A lysine on one helix of the target, a UspA domain-containing protein from Phascolarctobacterium, stood at the heart of the binding site, beside an exposed strand edge. The starting design, an 86-residue minibinder, surrounded it with nonpolar side chains and an aspartate. Every structure and change in binding described here was computed, not measured.

Target: MLKKLLVAIDGTEYSWRALEYAMGIAKLNDAEMVVLTVAKDGLQHTPQLPLESELAGTVNEPAMQIGNDVLGAAKHMVDQQQIPCSYTLVIGSRPAPEIIKCCRKEHCDTIIIGTRGFGAIEGLFKNSVSQTVIENASVPVIVIK

Starting binder: DEEEEEEEEEEDEEEEERERLLERFFARRLRNLLRNDKGGSVNFRLPDGTTFRVIVSDDADDDDIELAIRFFVRFFRNFFRDRRRQ

Structure prediction before any mutation:
Amino acid sequence: MLKKLLVAIDGTEYSWRALEYAMGIAKLNDAEMVVLTVAKDGLQHTPQLPLESELAGTVNEPAMQIGNDVLGAAKHMVDQQQIPCSYTLVIGSRPAPEIIKCCRKEHCDTIIIGTRGFGAIEGLFKNSVSQTVIENASVPVIVIK
Amino acid sequence: DEEEEEEEEEEDEEEEERERLLERFFARRLRNLLRNDKGGSVNFRLPDGTTFRVIVSDDADDDDIELAIRFFVRFFRNFFRDRRRQ
Repeated sequence: MLKKLLVAIDGTEYSWRALEYAMGIAKLNDAEMVVLTVAKDGLQHTPQLPLESELAGTVNEPAMQIGNDVLGAAKHMVDQQQIPCSYTLVIGSRPAPEIIKCCRKEHCDTIIIGTRGFGAIEGLFKNSVSQTVIENASVPVIVIK
Repeated sequence: DEEEEEEEEEEDEEEEERERLLERFFARRLRNLLRNDKGGSVNFRLPDGTTFRVIVSDDADDDDIELAIRFFVRFFRNFFRDRRRQ
């Protein structure tokens, strides 16, 4: 338990906080991580810059691109902590099913995801990614607000 | 010395050409694998030992695949350039 963590990120501020939380858990438990993003070009929201990119000039150019720059920024953050980690890009339009599928295939014991505060602002949204993952995952899900 | 500078520039250009060739081989292999309608994934390992995987979901089309290849190849090029300057 807490030995292989799936971290799903989409480039939003909440997903970067989810990654930071997952790194803390991984260090305390000597766990490994799988960092996952799901993208379909032309259909994804514009990713926000990670907070680290404002502080580190070594991340060349803020991520102005979809998908790939999100995983690059994540790798830069994780490398600083020396946590065993692999990275997965899924090309697809349905993040929640892909998150659940990746968790099974990678044998992760926990899913960690961020949210933009859906439940805090608007109440429950149908088909929100975090809600669908919570309802359908076969492992514990940690949602970072 | 101009000869040393020219040799260093030729070595840098040769390395960039090898990177482009590897990117073309990777993109062709990924494109062929994913267009066979079997779905699939491509795993690859960065020089530091890190594993990256690209998975094409069953709802992706050819345009999604082509653009994903372009983004991923660009990620590799940017990653290698950043490592050389660090």

The binder's second strand paired with target Y87, L89 and I91, while its second helix lay against the target helix bearing that lysine, K75. Each candidate added substitutions to the baseline, the best binder up to that point.

## Candidate 1

With S57M/D59P/L67D in the binder, predicted affinity fell. Binder S57 had hydrogen-bonded to target I91 and E98, whereas methionine only rested against E98. Proline gave up binder D59's bonds to target S93 and R94, and the pose shifted. Stripping polar contacts from this loop may have been costly, and the baseline stayed.

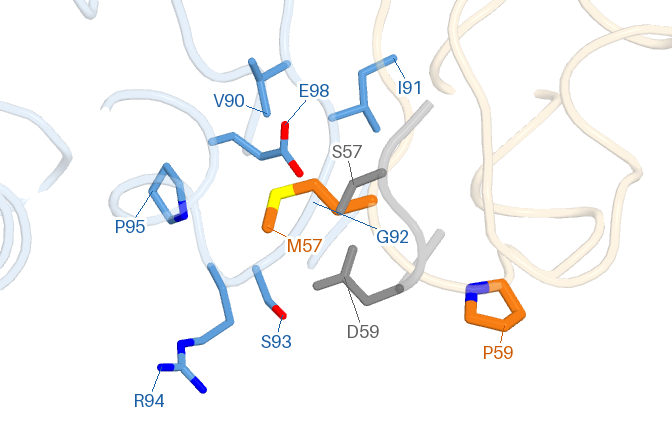
S57M and D59P near target I91, S93, R94 and E98, with old side chains gray, new ones orange and target residues blue. Only one of the repeated predictions is pictured each time, with dashes for its possible hydrogen bonds; some don't hold up in repeat predictions, and the text doesn't count them.

## Candidate 2

For the V54E/I55V/A68L variant, computed affinity declined. The shorter valine at binder position 55 kept the backbone pairing but lost contact with target T88. Binder E54 brought a charge beside nonpolar target L89, and binder L68 met target I91 as alanine had. The pose moved, and the candidate was dropped.

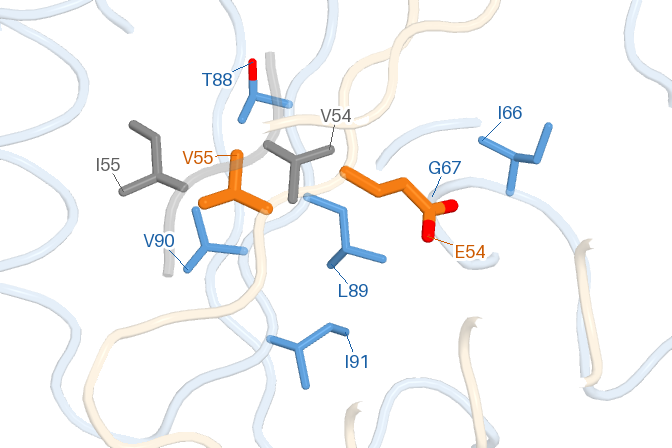
I55V and V54E beside target T88, L89, V90 and I91.

## Candidate 3

The predicted effect of D58H/F75L/D82R was roughly neutral. Leucine lost binder F75's contact with target G72, binder H58 grazed target K101, and binder position 82 stayed clear of the target. That phenylalanine seemed dispensable in this pose, but the baseline was unchanged.

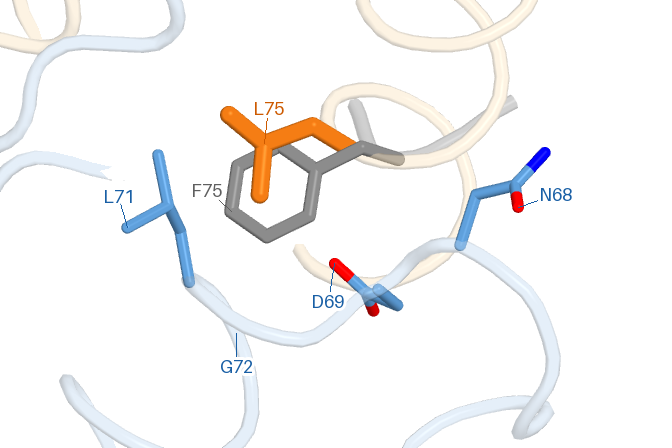
F75L near target N68, D69, L71 and G72.

## Candidate 4

Against the baseline, V54Q/D58E/R74N was modelled as worse. Binder R74 had reached target Q65, while the shorter asparagine only brushed N68. Binder Q54 settled on target L89, and E58 found no partner. The pose shifted, taking binder F75 off target G72, and the substitutions were discarded.

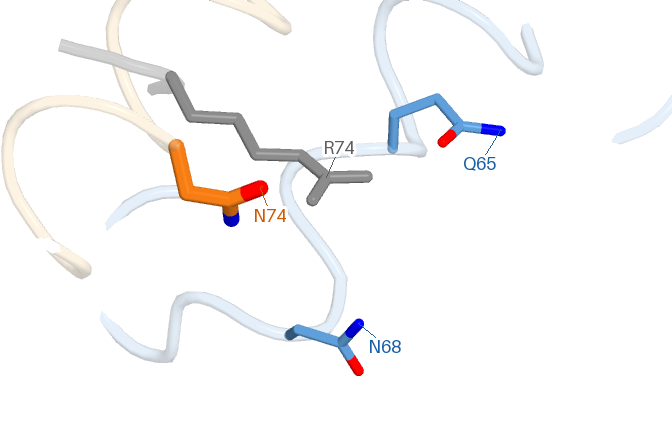
R74N with target Q65 and N68.

## Candidate 5

After D48E/F52L/F71M, the binder showed a predicted loss in affinity. Binder E48 preserved the salt bridge to target K75. Leucine at binder position 52 held target Y87 but lost L71, perhaps leaving a gap the ring had filled. Binder M71 traded target N68 for A39 and L89. None was kept.

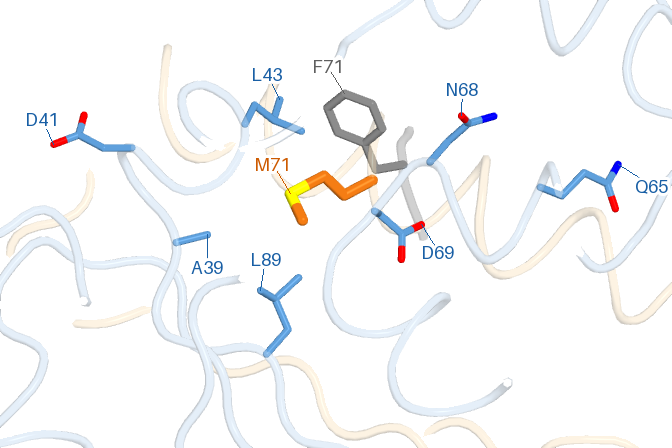
F71M among target A39, N68 and L89.

## Candidate 6

When S57D/D58P/F79Y went in, predicted affinity rose. The substituted residues did little to explain it: binder D57 lost serine's hydrogen bonds, P58 made no lasting contact, and Y79 lay on target K75 as phenylalanine had.

The pose shifted, however, bringing binder V56 onto target I91, R74 onto D69 and F75 onto K75, while binder F71 left target N68. Proline restricts the backbone and may have favored this arrangement. All three substitutions entered the baseline.

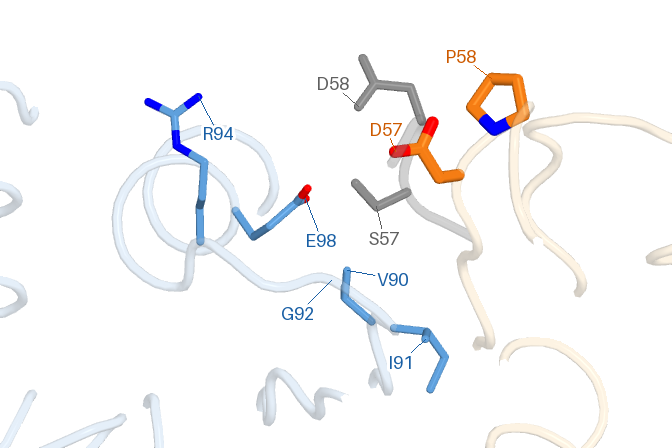
S57D and D58P near target I91, R94 and E98.

## Candidate 7

For D64I/F71I/Y79W, computed affinity declined sharply. The bulkier tryptophan at binder position 79 largely lost contact with target K75. Binder I71 exchanged target A39 for I91 while keeping L89, and binder I64 added a contact with acidic target D41. More hydrophobic side chains evidently did not ensure a better fit, and the baseline stood.

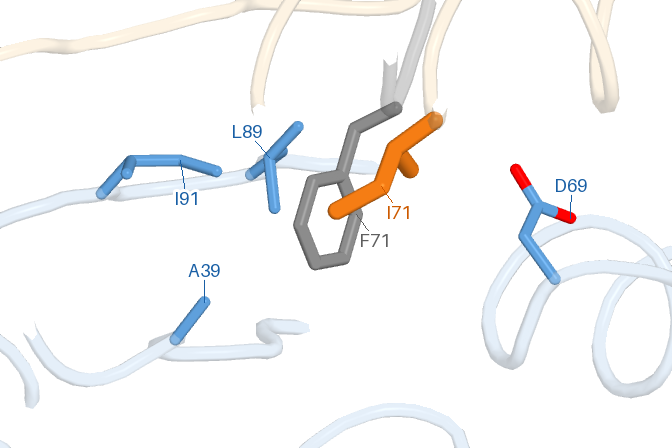
F71I with target A39, L89 and I91.

## Candidate 8

The predicted effect of F71V/F75N/D82E was a large reduction. In the current baseline, binder F75 was nestled among target L71, G72, K75 and Y87, and the small, polar asparagine surrendered nearly all of that. Binder V71 lost target A39, E82 touched nothing, and the pose moved. The ring at binder position 75 may have mattered more than it did in candidate 3. This set was dropped.

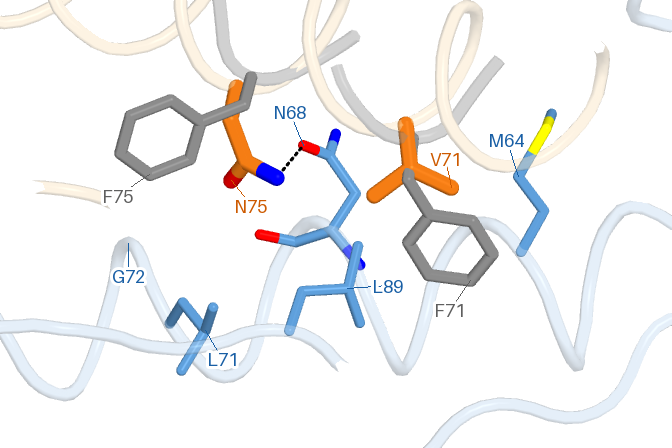
F75N and F71V near target L71, G72 and L89, with the old binder overlaid on the new pose.

## Candidate 9

Compared with the baseline, T51I/F71E/N78W was modelled as better. Binder F71 had rested on target A39 and L89. Glutamate kept L89 and hydrogen-bonded to H45 and the backbone of L43, despite the nearby negative charge of target D69.

Binder N78 had only grazed the target, whereas tryptophan spread across I66, D69, G72, K75 and H76. A broad ring suits the flat patch that a glycine leaves on a helix. Binder I51 retained the backbone bond to target Y87. The new polar and aromatic contacts were both plausible contributors, and all three substitutions were carried forward.

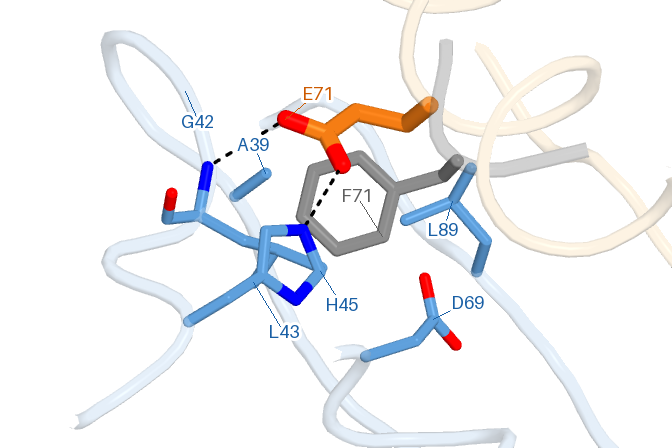
F71E with target L43, H45, D69 and L89.

## Candidate 10

After V56L/A60V/L67F, the binder showed a predicted drop in affinity. Phenylalanine at binder position 67 gained target A39 and K40 but lost G42, while binder L56 still lay on target I91 and V60 skimmed it. The larger side chains may have crowded this corner, and they were not retained.

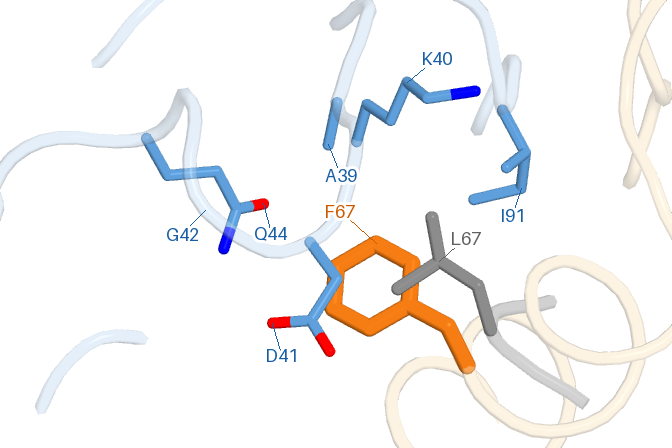
L67F against target A39, K40, D41, G42 and I91.

## Candidate 11

With L21A/V54I/F80Y in the binder, predicted affinity fell steeply. Binder positions 21 and 80 made no stable target contact before or after, and position 54 still only grazed target L89. The contacts did not explain the result, though the binder's own packing may have suffered. The baseline stayed.

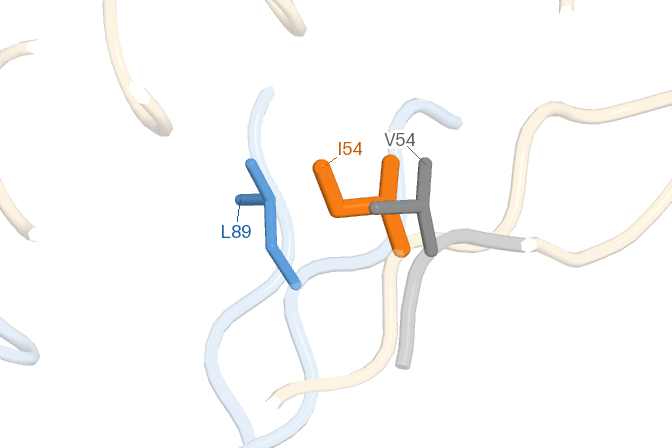
V54I beside target L89.

## Candidate 12

For E7L/A60V/R74N, computed affinity declined greatly. Binder R74 had leaned on target H45, hydrogen-bonded to the N68 backbone and formed a salt bridge with D69. Asparagine, short and uncharged, kept only a faint contact with D69, a likely source of the loss. Binder V60 met target I91, and L7 remained off the interface. The candidate was set aside.

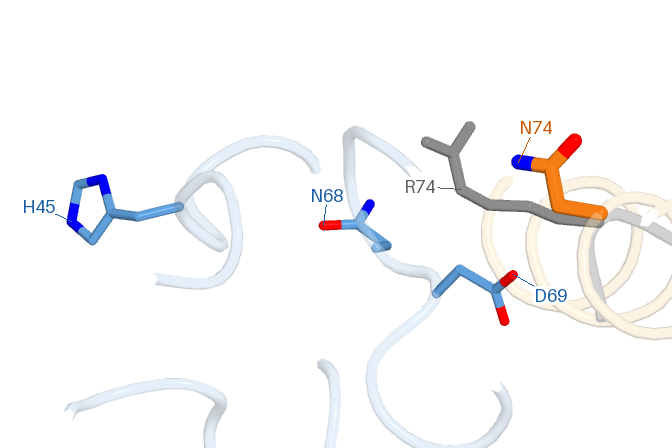
R74N with target H45, N68 and D69.

## Candidate 13

The predicted effect of E7L/D61N/W78V was a large reduction. Of the patch binder W78 had covered, valine reached only target G72, and the pose shifted. Neither other position contacted the target, which pointed to the missing ring, although E7L had also appeared in candidate 12. Nothing was carried forward.

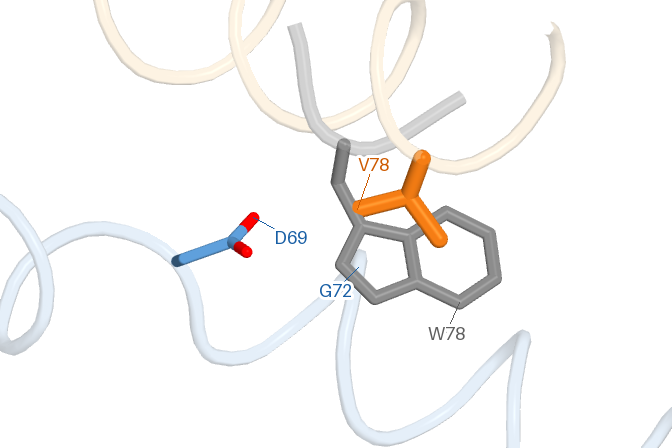
W78V near target D69 and G72, with the old binder overlaid on the new pose.

## Candidate 14

Against the baseline, E19I/V54I/L67F was modelled as much worse. Binder F67 again traded target G42 for A39 and K40, I54 barely reached target L89, and I19 lay away from the target. Binder R70 gained a salt bridge to target D41, but R53 lost contacts with target S86 and E106, suggesting a disturbed strand. The baseline was kept.

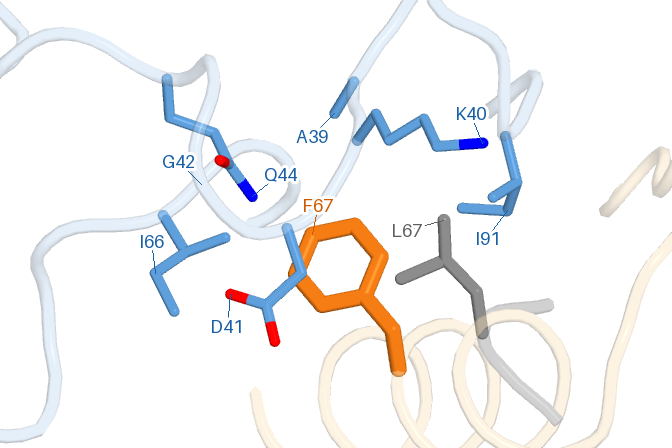
L67F among target A39, K40, D41, G42 and I91.

## Candidate 15

After E71I/Y79E/R81L, the binder showed a predicted loss in affinity. Binder I71 rested on target N68 and L89 but could not replace glutamate's hydrogen bonds. Binder E79 formed a salt bridge with target K75 yet sat near target D79, whose like charge may have offset the benefit. Binder L81 lost arginine's slight contact with target I66. These were discarded.

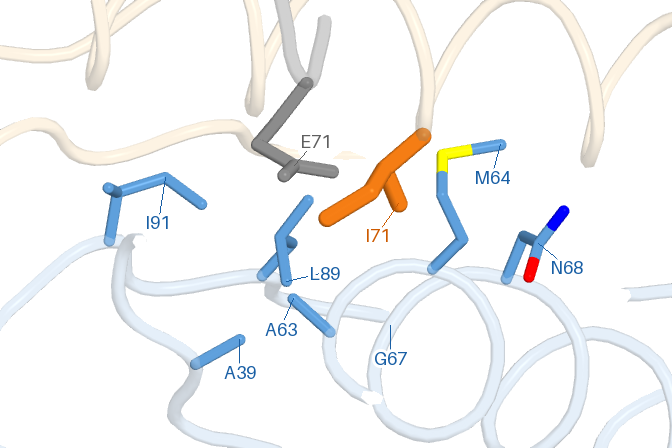
E71I with target A39, N68 and L89.

## Candidate 16

When I51T/E71I/R74N went in, predicted affinity fell. Binder T51 kept the backbone pairing, but I71 again forfeited the bonds to target L43 and H45. Binder N74 managed a hydrogen bond to target D69 in place of the salt bridge, and binder R53 lost several contacts. A thinner polar network probably contributed, and the baseline stood.

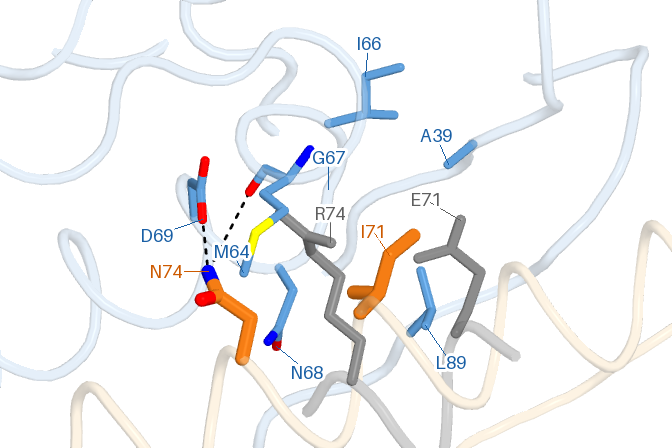
E71I and R74N near target N68, D69 and L89.

## What the predictions favored

Candidate 9 was the best design overall. It carried T51I/S57D/D58P/F71E/N78W/F79Y and was predicted to bind far better than the start, with a confidently modelled interface.

Final binder: DEEEEEEEEEEDEEEEERERLLERFFARRLRNLLRNDKGGSVNFRLPDGTIFRVIVDPDADDDDIELAIREFVRFFRWYFRDRRRQ

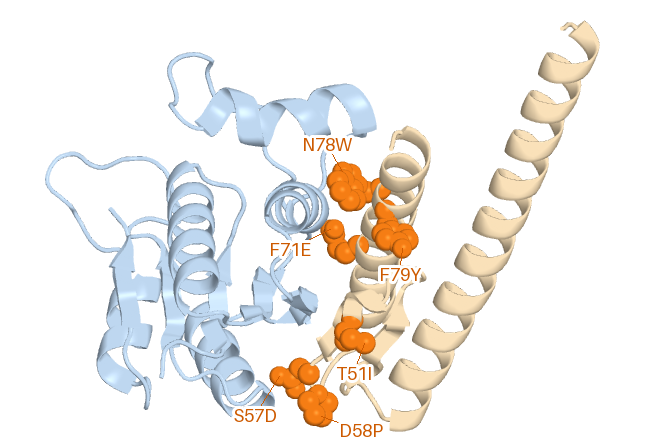
The final complex, with the target pale blue, the binder pale orange and side chains that differ from the start as orange spheres.

Because substitutions always came in groups, each preference was an inference. The predictions favored a strand pairing binder positions 51, 53 and 55 with target Y87, L89 and I91. Binder F52 and I55 supplied nonpolar packing there, and R53 a salt bridge to target E106.

On the binder's helix, they favored a hydrogen-bond acceptor, E71, facing target L43 and H45, and a long positive side chain, R74, facing target D69. Aromatic rings at binder positions 75, 78 and 79 suited the surface around target G72 and K75, with tryptophan at 78 and tyrosine at 79, while binder D48 paired with the lysine's charge.

They disfavored candidates that shortened binder R74 or W78, put asparagine at 75, or made position 71 nonpolar again. Every candidate that replaced binder V54 or L67 was also predicted to bind more weakly, so extra bulk or charge at those positions looked best avoided.